# Substitutions in a minibinder against RuvA

The target was Holliday junction branch migration complex subunit RuvA, from Actinomycetota.

Target sequence: MIGRVIGEVIERIDGPHHSLVTVLVSGLGIEVHAPRVDLEQATEQARIDLFTDFVIREDAMTLYGFATSARRSLFRLLQTVTGVGPKVALTILATTETDDLMEAIVDGDLAYLERIPGIGKKVASRISLELREKMSLPKGGSKSSVRNDVVSALINLGYGEREASAAASELGAGVEIDVALKEALSRLNRTKR

Starting binder: SSLIRFLQRLARRSPEFREAVRRVMERFLRNGGIDPRVWLAAYLLYRIAKRELREDARRRRRR

Predicted starting complex, target first:
């Protein structure tokens, strides 16, 4: 697997949302597809350093490149959604800011997602539903409830399971998850006195 | 990046959230901010901070 490509850009072909660059690495011209924003900081001397994801398909092997490992990882995460392939995932990263995308996913803002080129109502709904599910622990003991989601969030932050469960106990019914997390964190903070 | 700056602001303004923000930032450094399990906690802290900012604005209208 090719995870990083560093070298001289010897060819660049720009498209509407992303570009194809050829990077010279030890005598090899390696083709990488990247959003234009990931190429802006690449080089004063035609040198580029891209975090890559190597996608193998039945009829092609393609490298996708990003300026940061976080953007590459978001590219991988988006492709876990049914109906989202590398091309759609690349377009998402080329046309959105990560924070805005994540806010839209958590809030279920389908209109935001539908504005992305190549994303219709069906795919937008899948992005929101499937990524919201992945934001919970895969091995969480119970189906999604506010209490269980708060406990999972606290465990993911490194609180002990016992202290997380205790802090999330006695949460009011119907309380929104962010309010529930605030209350649990306040209880954890009080016990340190 | 914007999320990170917002979380840092929450920690400076609200001491009760400092430890949670520190833990989010530590996990971002460890994993490059890519673990979806950490993203839920980070986003919930962001929503808390937005709610507090709105409440502060309301209090300032009482002149």
């Amino acid at each position: 697997m090719i995870g990083r490509v560093i070298g001289e850009v010897i060819e660049r072909i720009d498209g509407p949302h992303h570009s194809l660059v050829t990077v010279l690495v030890s005598g090899l011209g390696i083709e990488v597809h990247a959003p234009r924003v990931d190429l802006e900081q690449a080089t004063e001397q035609a040198r580029i350093d891209l975090f890559t994801d190597f996608v193998i398909r039945e009829d092609a092997m393609t490298l996708y490149g990003f300026a940061t490992s976080a953007r590459r990882s978001l590219f991988r995460l988006l492709q876990t959604v049914t109906g989202v392939g590398p091309k759609v995932a690349l377009t998402i990263l080329a046309t959105t800011e990560t924070d805005d995308l994540m806010e839209a996913i958590v809030d279920g803002d389908l209109a935001y997602l539908e504005r992305i080129p190549g994303i219709g109502k069906k795919v937008a709904s899948r992005i929101s539903l499937e990524l919201r599910e992945k934001m919970s622990l895969p091995k969480g003991g119970s189906k999604s409830s506010v209490r269980n989601d708060v406990v999972s969030a606290l465990i993911n932050l490194g609180y002990g399971e016992r202290e997380a469960s205790a802090a999330a106990s006695e949460l009011g019914a119907g309380v929104e998850i962010d309010v529930a997390l605030k209350e649990a964190l306040s209880r954890l903070n009080r016990t340190k006195r | 990046s914007s999320l990170i700056r917002f979380l840092q602001r929450l920690a400076r303004r609200s001491p009760e959230f400092r430890e949670a923000v520190r833990r989010v930032m530590e996990r971002f450094l460890r994993n490059g901010g890519i673990d979806p399990r950490v993203w839920l906690a980070a986003y919930l802290l962001y929503r808390i901070a937005k709610r507090e900012l709105r409440e502060d604005a309301r209090r300032r209208r009482r002149r």

All structures and binding effects here were computed, and confirming them would take experiments.

## Ser2Asp and Leu40Tyr

The first mutant combined Ser2Asp and Leu40Tyr, and predicted binding was far stronger. The starting binder had no reliable placement on RuvA, but this one settled with Tyr40, in its third helix, against target residues Val106, Met135, Leu137, Pro138 and Ile177. An aromatic ring plausibly suited that hydrophobic patch. Asp2, near the binder's N-terminus, made no lasting contact, although the pairing left its contribution unknown. Both substitutions entered the running best.

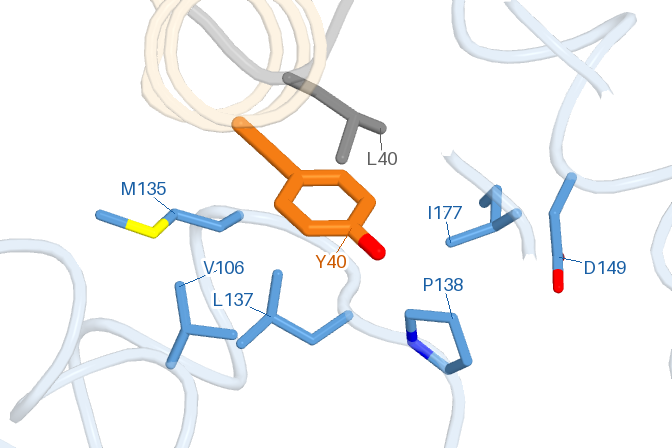
Leu40Tyr, with the old side chain gray, the new one orange, and target residues including Val106, Met135, Leu137 and Ile177 blue. These views use one predicted model apiece and draw its polar contacts as dashes; some don't hold up in repeat predictions, and the text doesn't count them.

## Glu19Asp and Val38Gln

With Glu19Asp and Val38Gln, predicted affinity increased. In the binder's second helix, Glu19 had only grazed target Tyr159, whereas the shorter Asp19 hydrogen-bonded to it and formed a salt bridge with target Lys192. In the third helix, glutamine's amide turned valine's faint contact with target Asn156 into a hydrogen bond to that residue's backbone. The binder also shifted, bringing its Asn31 into backbone hydrogen bonds with target Ser69 and Ala70. These polar gains may have outweighed some lost packing, and the mutant became the running best.

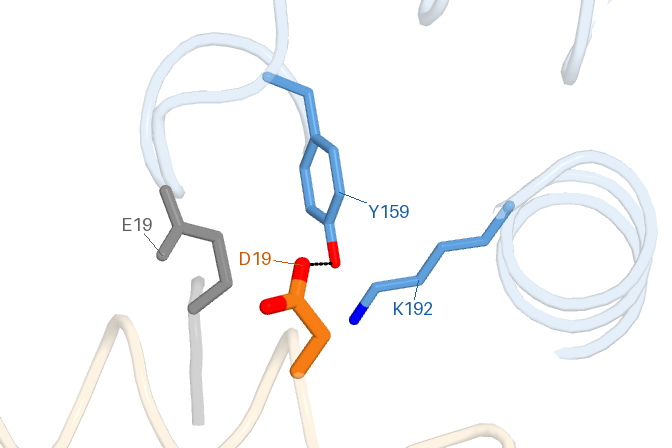
Glu19Asp beside target Tyr159 and Lys192.

## Trp39Arg and Tyr40Trp

The mutant carrying Trp39Arg and Tyr40Trp ranked lower and was set aside. Trp39, in the binder's third helix, had rested against target Met102, Glu103 and Val106, while arginine merely brushed target Asn156. The bulkier Trp40 kept target Pro138 but exchanged Val106 and Leu137 for Ser152, Ala153 and Asn156. Both positions thus gave up hydrophobic partners, a likely reason for the decline.

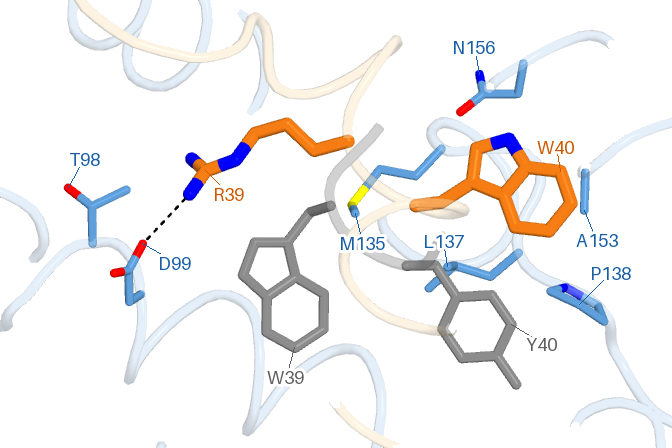
Trp39Arg and Tyr40Trp with target residues including Met135, Leu137, Pro138 and Asn156.

## Phe17Met and Leu45Val

Predicted binding was far weaker after Phe17Met and Leu45Val, so neither was kept. Binder Phe17, in the second helix, had lain against target Lys182 and Leu185, while Leu45 in the third lightly met target Leu181 and Leu185. The mutant could not be placed with confidence. Removing a ring and shortening a nearby side chain may have loosened this hydrophobic cluster.

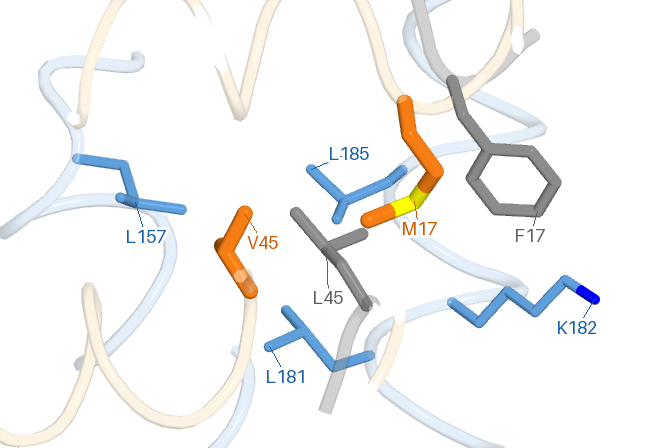
Phe17Met and Leu45Val near target Leu157, Leu181, Lys182 and Leu185.

## Ala20Leu and Tyr40Val

Pairing Ala20Leu with Tyr40Val sharply decreased predicted affinity. Ala20, in the binder's second helix, had sat against target Leu185, its backbone hydrogen-bonded to target Tyr159. Leucine may have been too large there, and valine too short to replace the binder's tyrosine against target Val106, Leu137 and Pro138. No dependable bound structure emerged to separate these possibilities, and the running best stood.

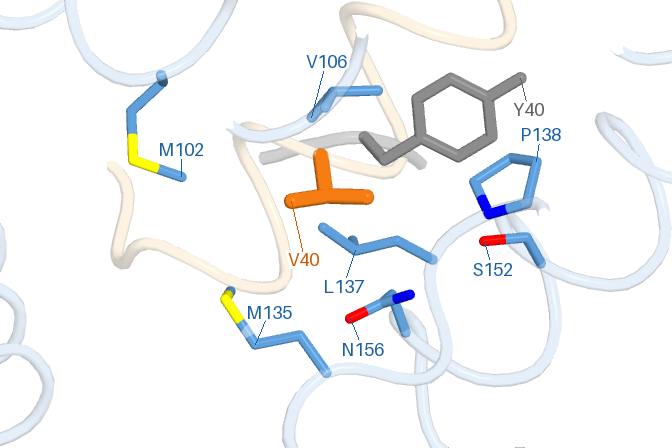
Tyr40Val among target residues including Val106, Met135, Leu137 and Pro138.

## Gln38Phe and Tyr43Phe

Gln38Phe and Tyr43Phe, both in the third helix, gave weaker predicted binding and were dropped. Phenylalanine could not supply glutamine's hydrogen bond to the backbone of target Asn156. Binder Phe43 did settle against target Met102, Glu103 and Val106, where tyrosine had only skimmed Glu103. However, the binder moved and lost polar links, including the salt bridge from its Asp19 to target Lys192. The added packing apparently did not compensate.

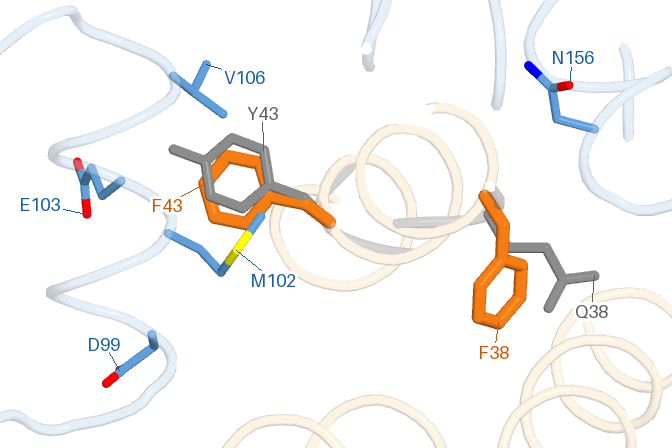
Gln38Phe and Tyr43Phe near target Met102, Glu103, Val106 and Asn156, with the old binder overlaid on the new pose.

## Ala20Ile and Ala41Ser

Next came Ala20Ile and Ala41Ser, which ranked far lower and left the running best unchanged. Binder Ala20 had fitted beside target Tyr159 and Leu185, and Ala41, in the third helix, against target Ala153 and Leu157. The mutant's placement was uncertain. Branched isoleucine may have crowded the first site, or serine's hydroxyl may have been poorly suited to the nonpolar second.

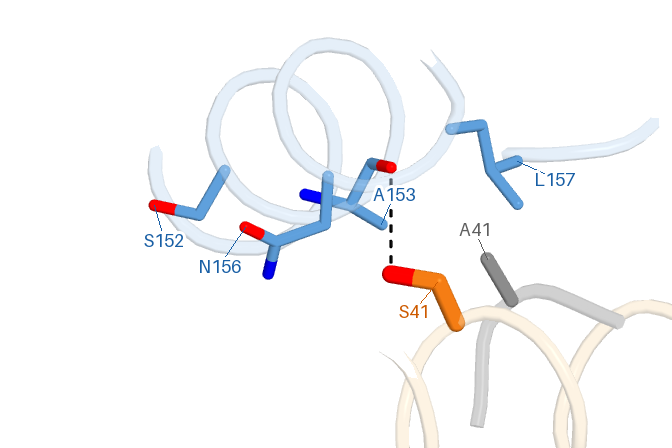
Ala41Ser facing target Ser152, Ala153, Asn156 and Leu157.

## Tyr40Met and Ala41Gln

Predicted affinity decreased greatly with Tyr40Met and Ala41Gln, and both were discarded. Methionine removed the ring that had covered target Val106, Leu137 and Pro138, while glutamine put a long polar group where a methyl had met target Ala153 and Leu157. Either could explain why the mutant had no well-defined binding position.

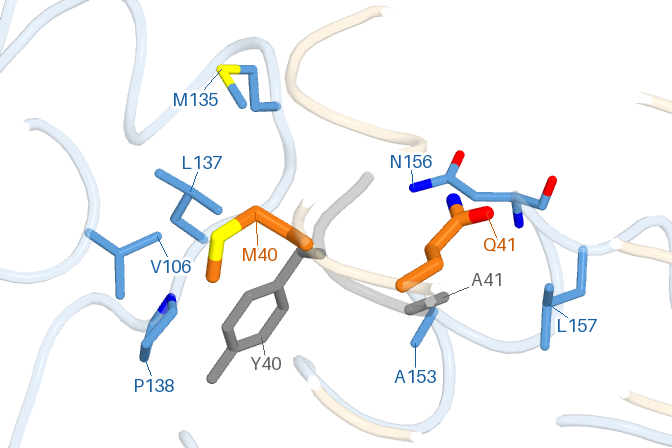
Tyr40Met and Ala41Gln overlaid on the earlier design's pose, near target Val106, Leu137, Ala153 and Leu157.

## Ile34Leu and Arg37Lys

The mutant with Ile34Leu and Arg37Lys ranked higher and became the running best. In the loop before the binder's third helix, Ile34 had scarcely reached target Ala70, whereas Leu34 hydrogen-bonded through its backbone to target Ser73. Within that helix, Arg37 had made a backbone hydrogen bond to target Asn156, and Lys37 instead leaned on target Met135.

The pose shifted too. Binder Ile4 regained contact with target Ala70, and binder Ala20 moved its packing from target Leu185 to Tyr159, although binder Asp19 lost its salt bridge. The benefit may have come from this overall reseating.

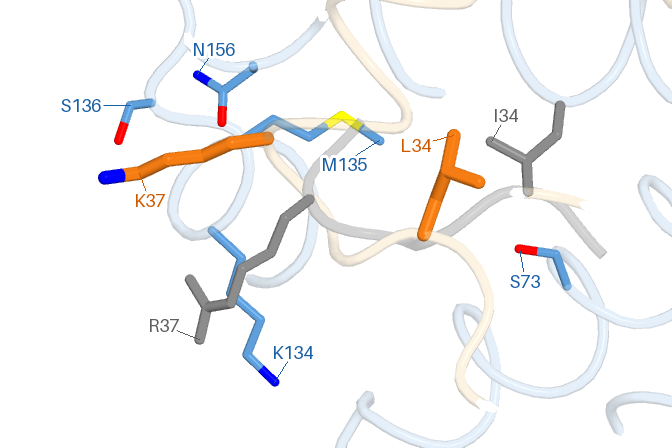
Ile34Leu and Arg37Lys near target Ser73, Met135 and Asn156, with the old binder overlaid on the new pose.

## Phe28Tyr and Leu34Ala

Phe28Tyr with Leu34Ala made predicted binding much weaker, and neither was retained. Phe28, in the binder's second helix, had lain along target Ser69, Ala70 and Ser73, next to the backbone hydrogen bond from binder Leu34. An added hydroxyl may have fitted poorly there. Alanine could in principle keep a backbone bond, but might have supported the loop less well. With no trustworthy placement for the mutant, both ideas remained tentative.

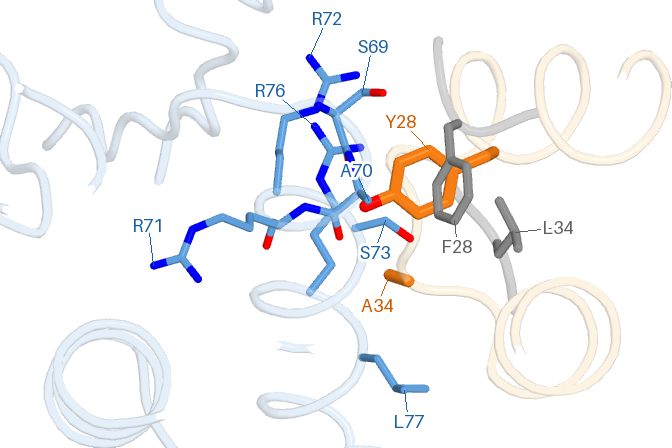
Phe28Tyr and Leu34Ala overlaid on the earlier design's pose, near target Ser69, Ala70, Ser73 and Leu77.

## Arg27Val and Glu52Asp

After Arg27Val and Glu52Asp, predicted affinity increased, giving a new running best. The substituted residues explained little directly. In the binder's second helix, Arg27 had grazed target Asn156 and Gly158, and valine was similarly marginal at Leu157 and Gly158. In the third helix, Asp52 preserved glutamate's packing and salt bridge with target Lys182. The gain may have arisen nearby, where binder Arg23 formed a salt bridge with target Glu163 and binder Val24 made a backbone hydrogen bond with target Leu157.

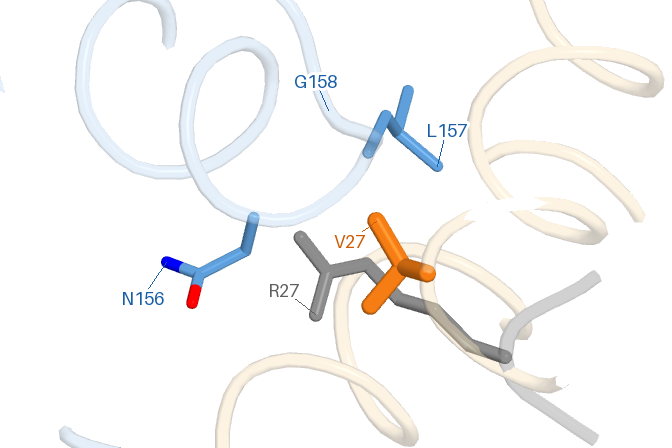
Arg27Val beside target Asn156, Leu157 and Gly158.

## Ser1Phe and Arg23Ile

Combining Ser1Phe and Arg23Ile produced a mutant that ranked far lower, so the running best stayed. The binder's terminal Ser1 had only brushed target Glu97, Thr98 and Asp99. Its second-helix Arg23 had done much more, lying along target Gly158 and Tyr159, hydrogen-bonding to the Gly158 backbone and pairing with Glu163. Isoleucine could offer neither polar interaction, which may partly explain why no reliable complex emerged. An effect of the new phenylalanine could not be excluded.

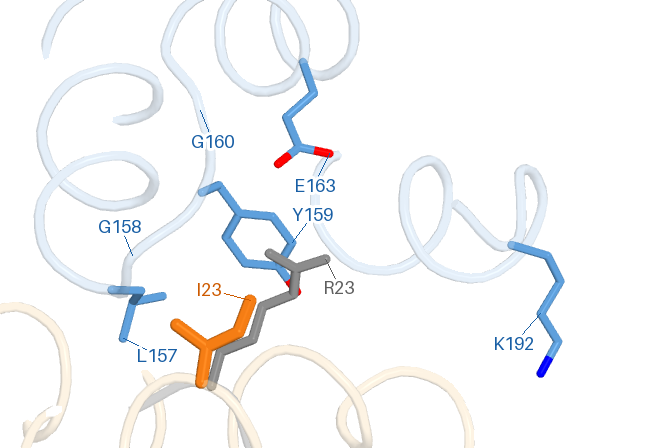
Arg23Ile with target residues including Gly158, Tyr159 and Glu163.

## Arg23Leu and Val27Met

Predicted binding was weaker with Arg23Leu and Val27Met, which were not carried forward. Binder Leu23 maintained packing against target Gly158 and Tyr159, and binder Met27 met target Leu157 more fully than valine had. But arginine's hydrogen bond and salt bridge disappeared, as did the bond from binder Asp19 to target Tyr159. This suggested that nonpolar contact alone was a poor substitute along this target loop.

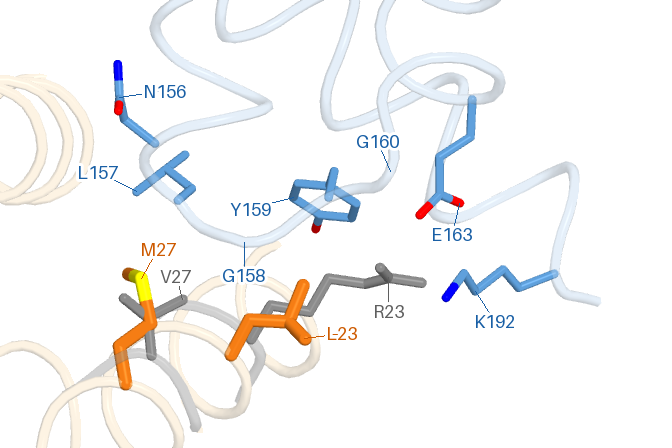
Arg23Leu and Val27Met near target Leu157, Gly158, Tyr159 and Glu163.

## Lys37Glu and Arg63Gln

Lys37Glu and Arg63Gln decreased predicted affinity, leaving the running best in place. The binder's C-terminal residue 63 had no persistent target contact in either form. Its Lys37 had rested on target Met135, whereas glutamate only skimmed Met135 and Asn156, perhaps because it has a shorter hydrocarbon stretch. Despite some new contacts elsewhere, binder Ile4 and Phe28 also lost their packing against target Ala70.

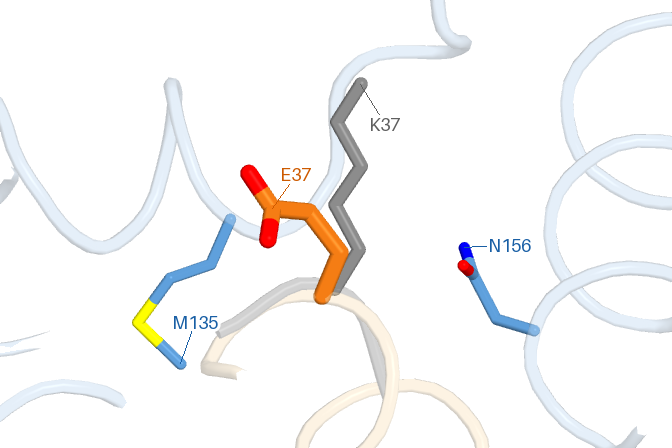
Lys37Glu beside target Met135 and Asn156, with the old binder overlaid on the new pose.

## Leu29Asp and Pro36Ala

With Leu29Asp and Pro36Ala, predicted binding was stronger, and both joined the running best. Position 29, in the binder's second helix, made no lasting target contact before or after. Early in the third helix, Ala36 kept proline's contacts with target Lys134 and Met135 but lost Leu77. Binder Gly32 also lost a backbone hydrogen bond to target Arg76. The contacts did not explain the improvement, which might have reflected an effect on the binder's own fold.

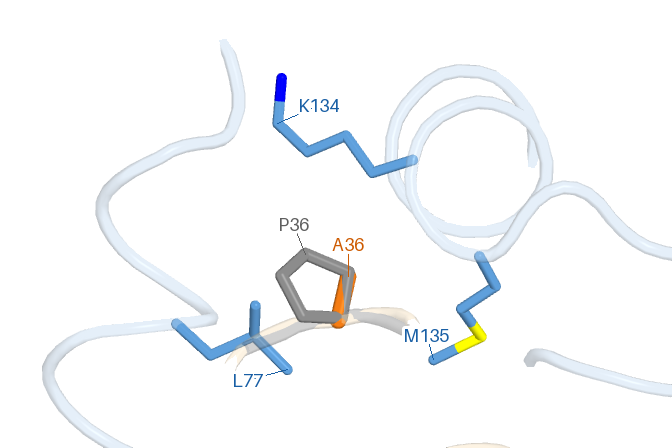
Pro36Ala near target Leu77, Lys134 and Met135.

## Arg23Val and Ala41Leu

The Arg23Val and Ala41Leu mutant ranked far lower and was not kept. Valine met target Leu157 in place of arginine's network with target Gly158, Tyr159 and Glu163. Binder Ala41 had nestled against target Ala153, Asn156 and Leu157, but the larger leucine retained only Leu157. Binder Asp19 and Ala20 also lost their hydrogen bonds to target Tyr159. Missing polar links and extra bulk may both have contributed.

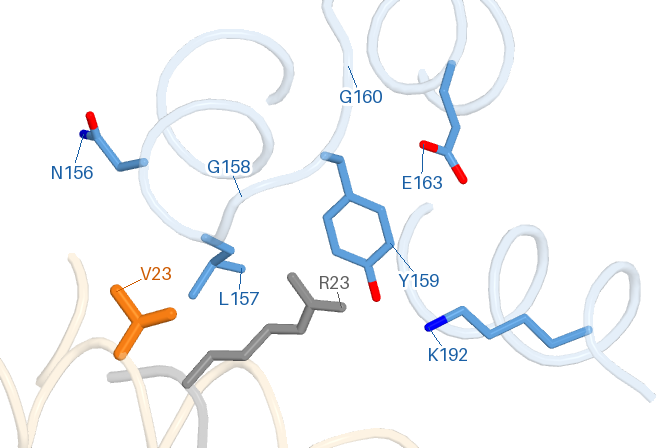
Arg23Val with target residues including Leu157, Gly158, Tyr159 and Glu163.

## The resulting design

The best design overall was the Leu29Asp and Pro36Ala mutant, which also inherited Ser2Asp, Glu19Asp, Arg27Val, Ile34Leu, Arg37Lys, Val38Gln, Leu40Tyr and Glu52Asp. It ranked far higher than the start, and its interface was predicted with confidence.

Final binder: SDLIRFLQRLARRSPEFRDAVRRVMEVFDRNGGLDAKQWYAAYLLYRIAKRDLREDARRRRRR

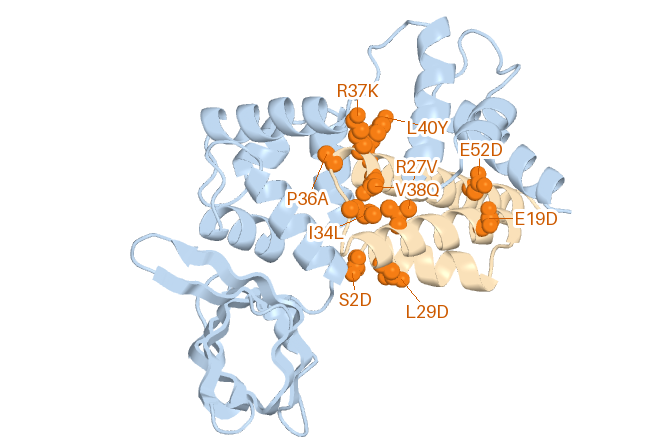
The whole final complex, with the target pale blue, the binder pale orange and side chains that differ from the start as orange spheres.

## What the predictions favored against RuvA

The predictions favored a largely hydrophobic face on the binder's third helix. Tyr40 covered target Val106, Met135 and Leu137, Trp39 ended up against target Ala70, Ser73, Leu74 and Leu77, and Leu44 and Ile48 met target Leu181. Complementary charges bordered this face, with binder Arg47 and Arg51 pairing with target Asp178, and binder Asp52 with target Lys182.

On the second helix, they favored Arg23 to reach the target's Gly158 backbone and Glu163, Asp19 to hydrogen-bond with target Tyr159, and Phe28 against target Ala70. Binder positions 20 and 41 did best as small, nonpolar alanines, with lysine preferred at 37 and glutamine at 38.

Predicted binding was weaker in mutants that enlarged either alanine, made binder position 23 hydrophobic or 37 acidic, or replaced the binder's Phe17, Phe28, Trp39 or Tyr40. Because substitutions always came in pairs, each individual preference is an inference, but these are the changes the predictions suggest avoiding.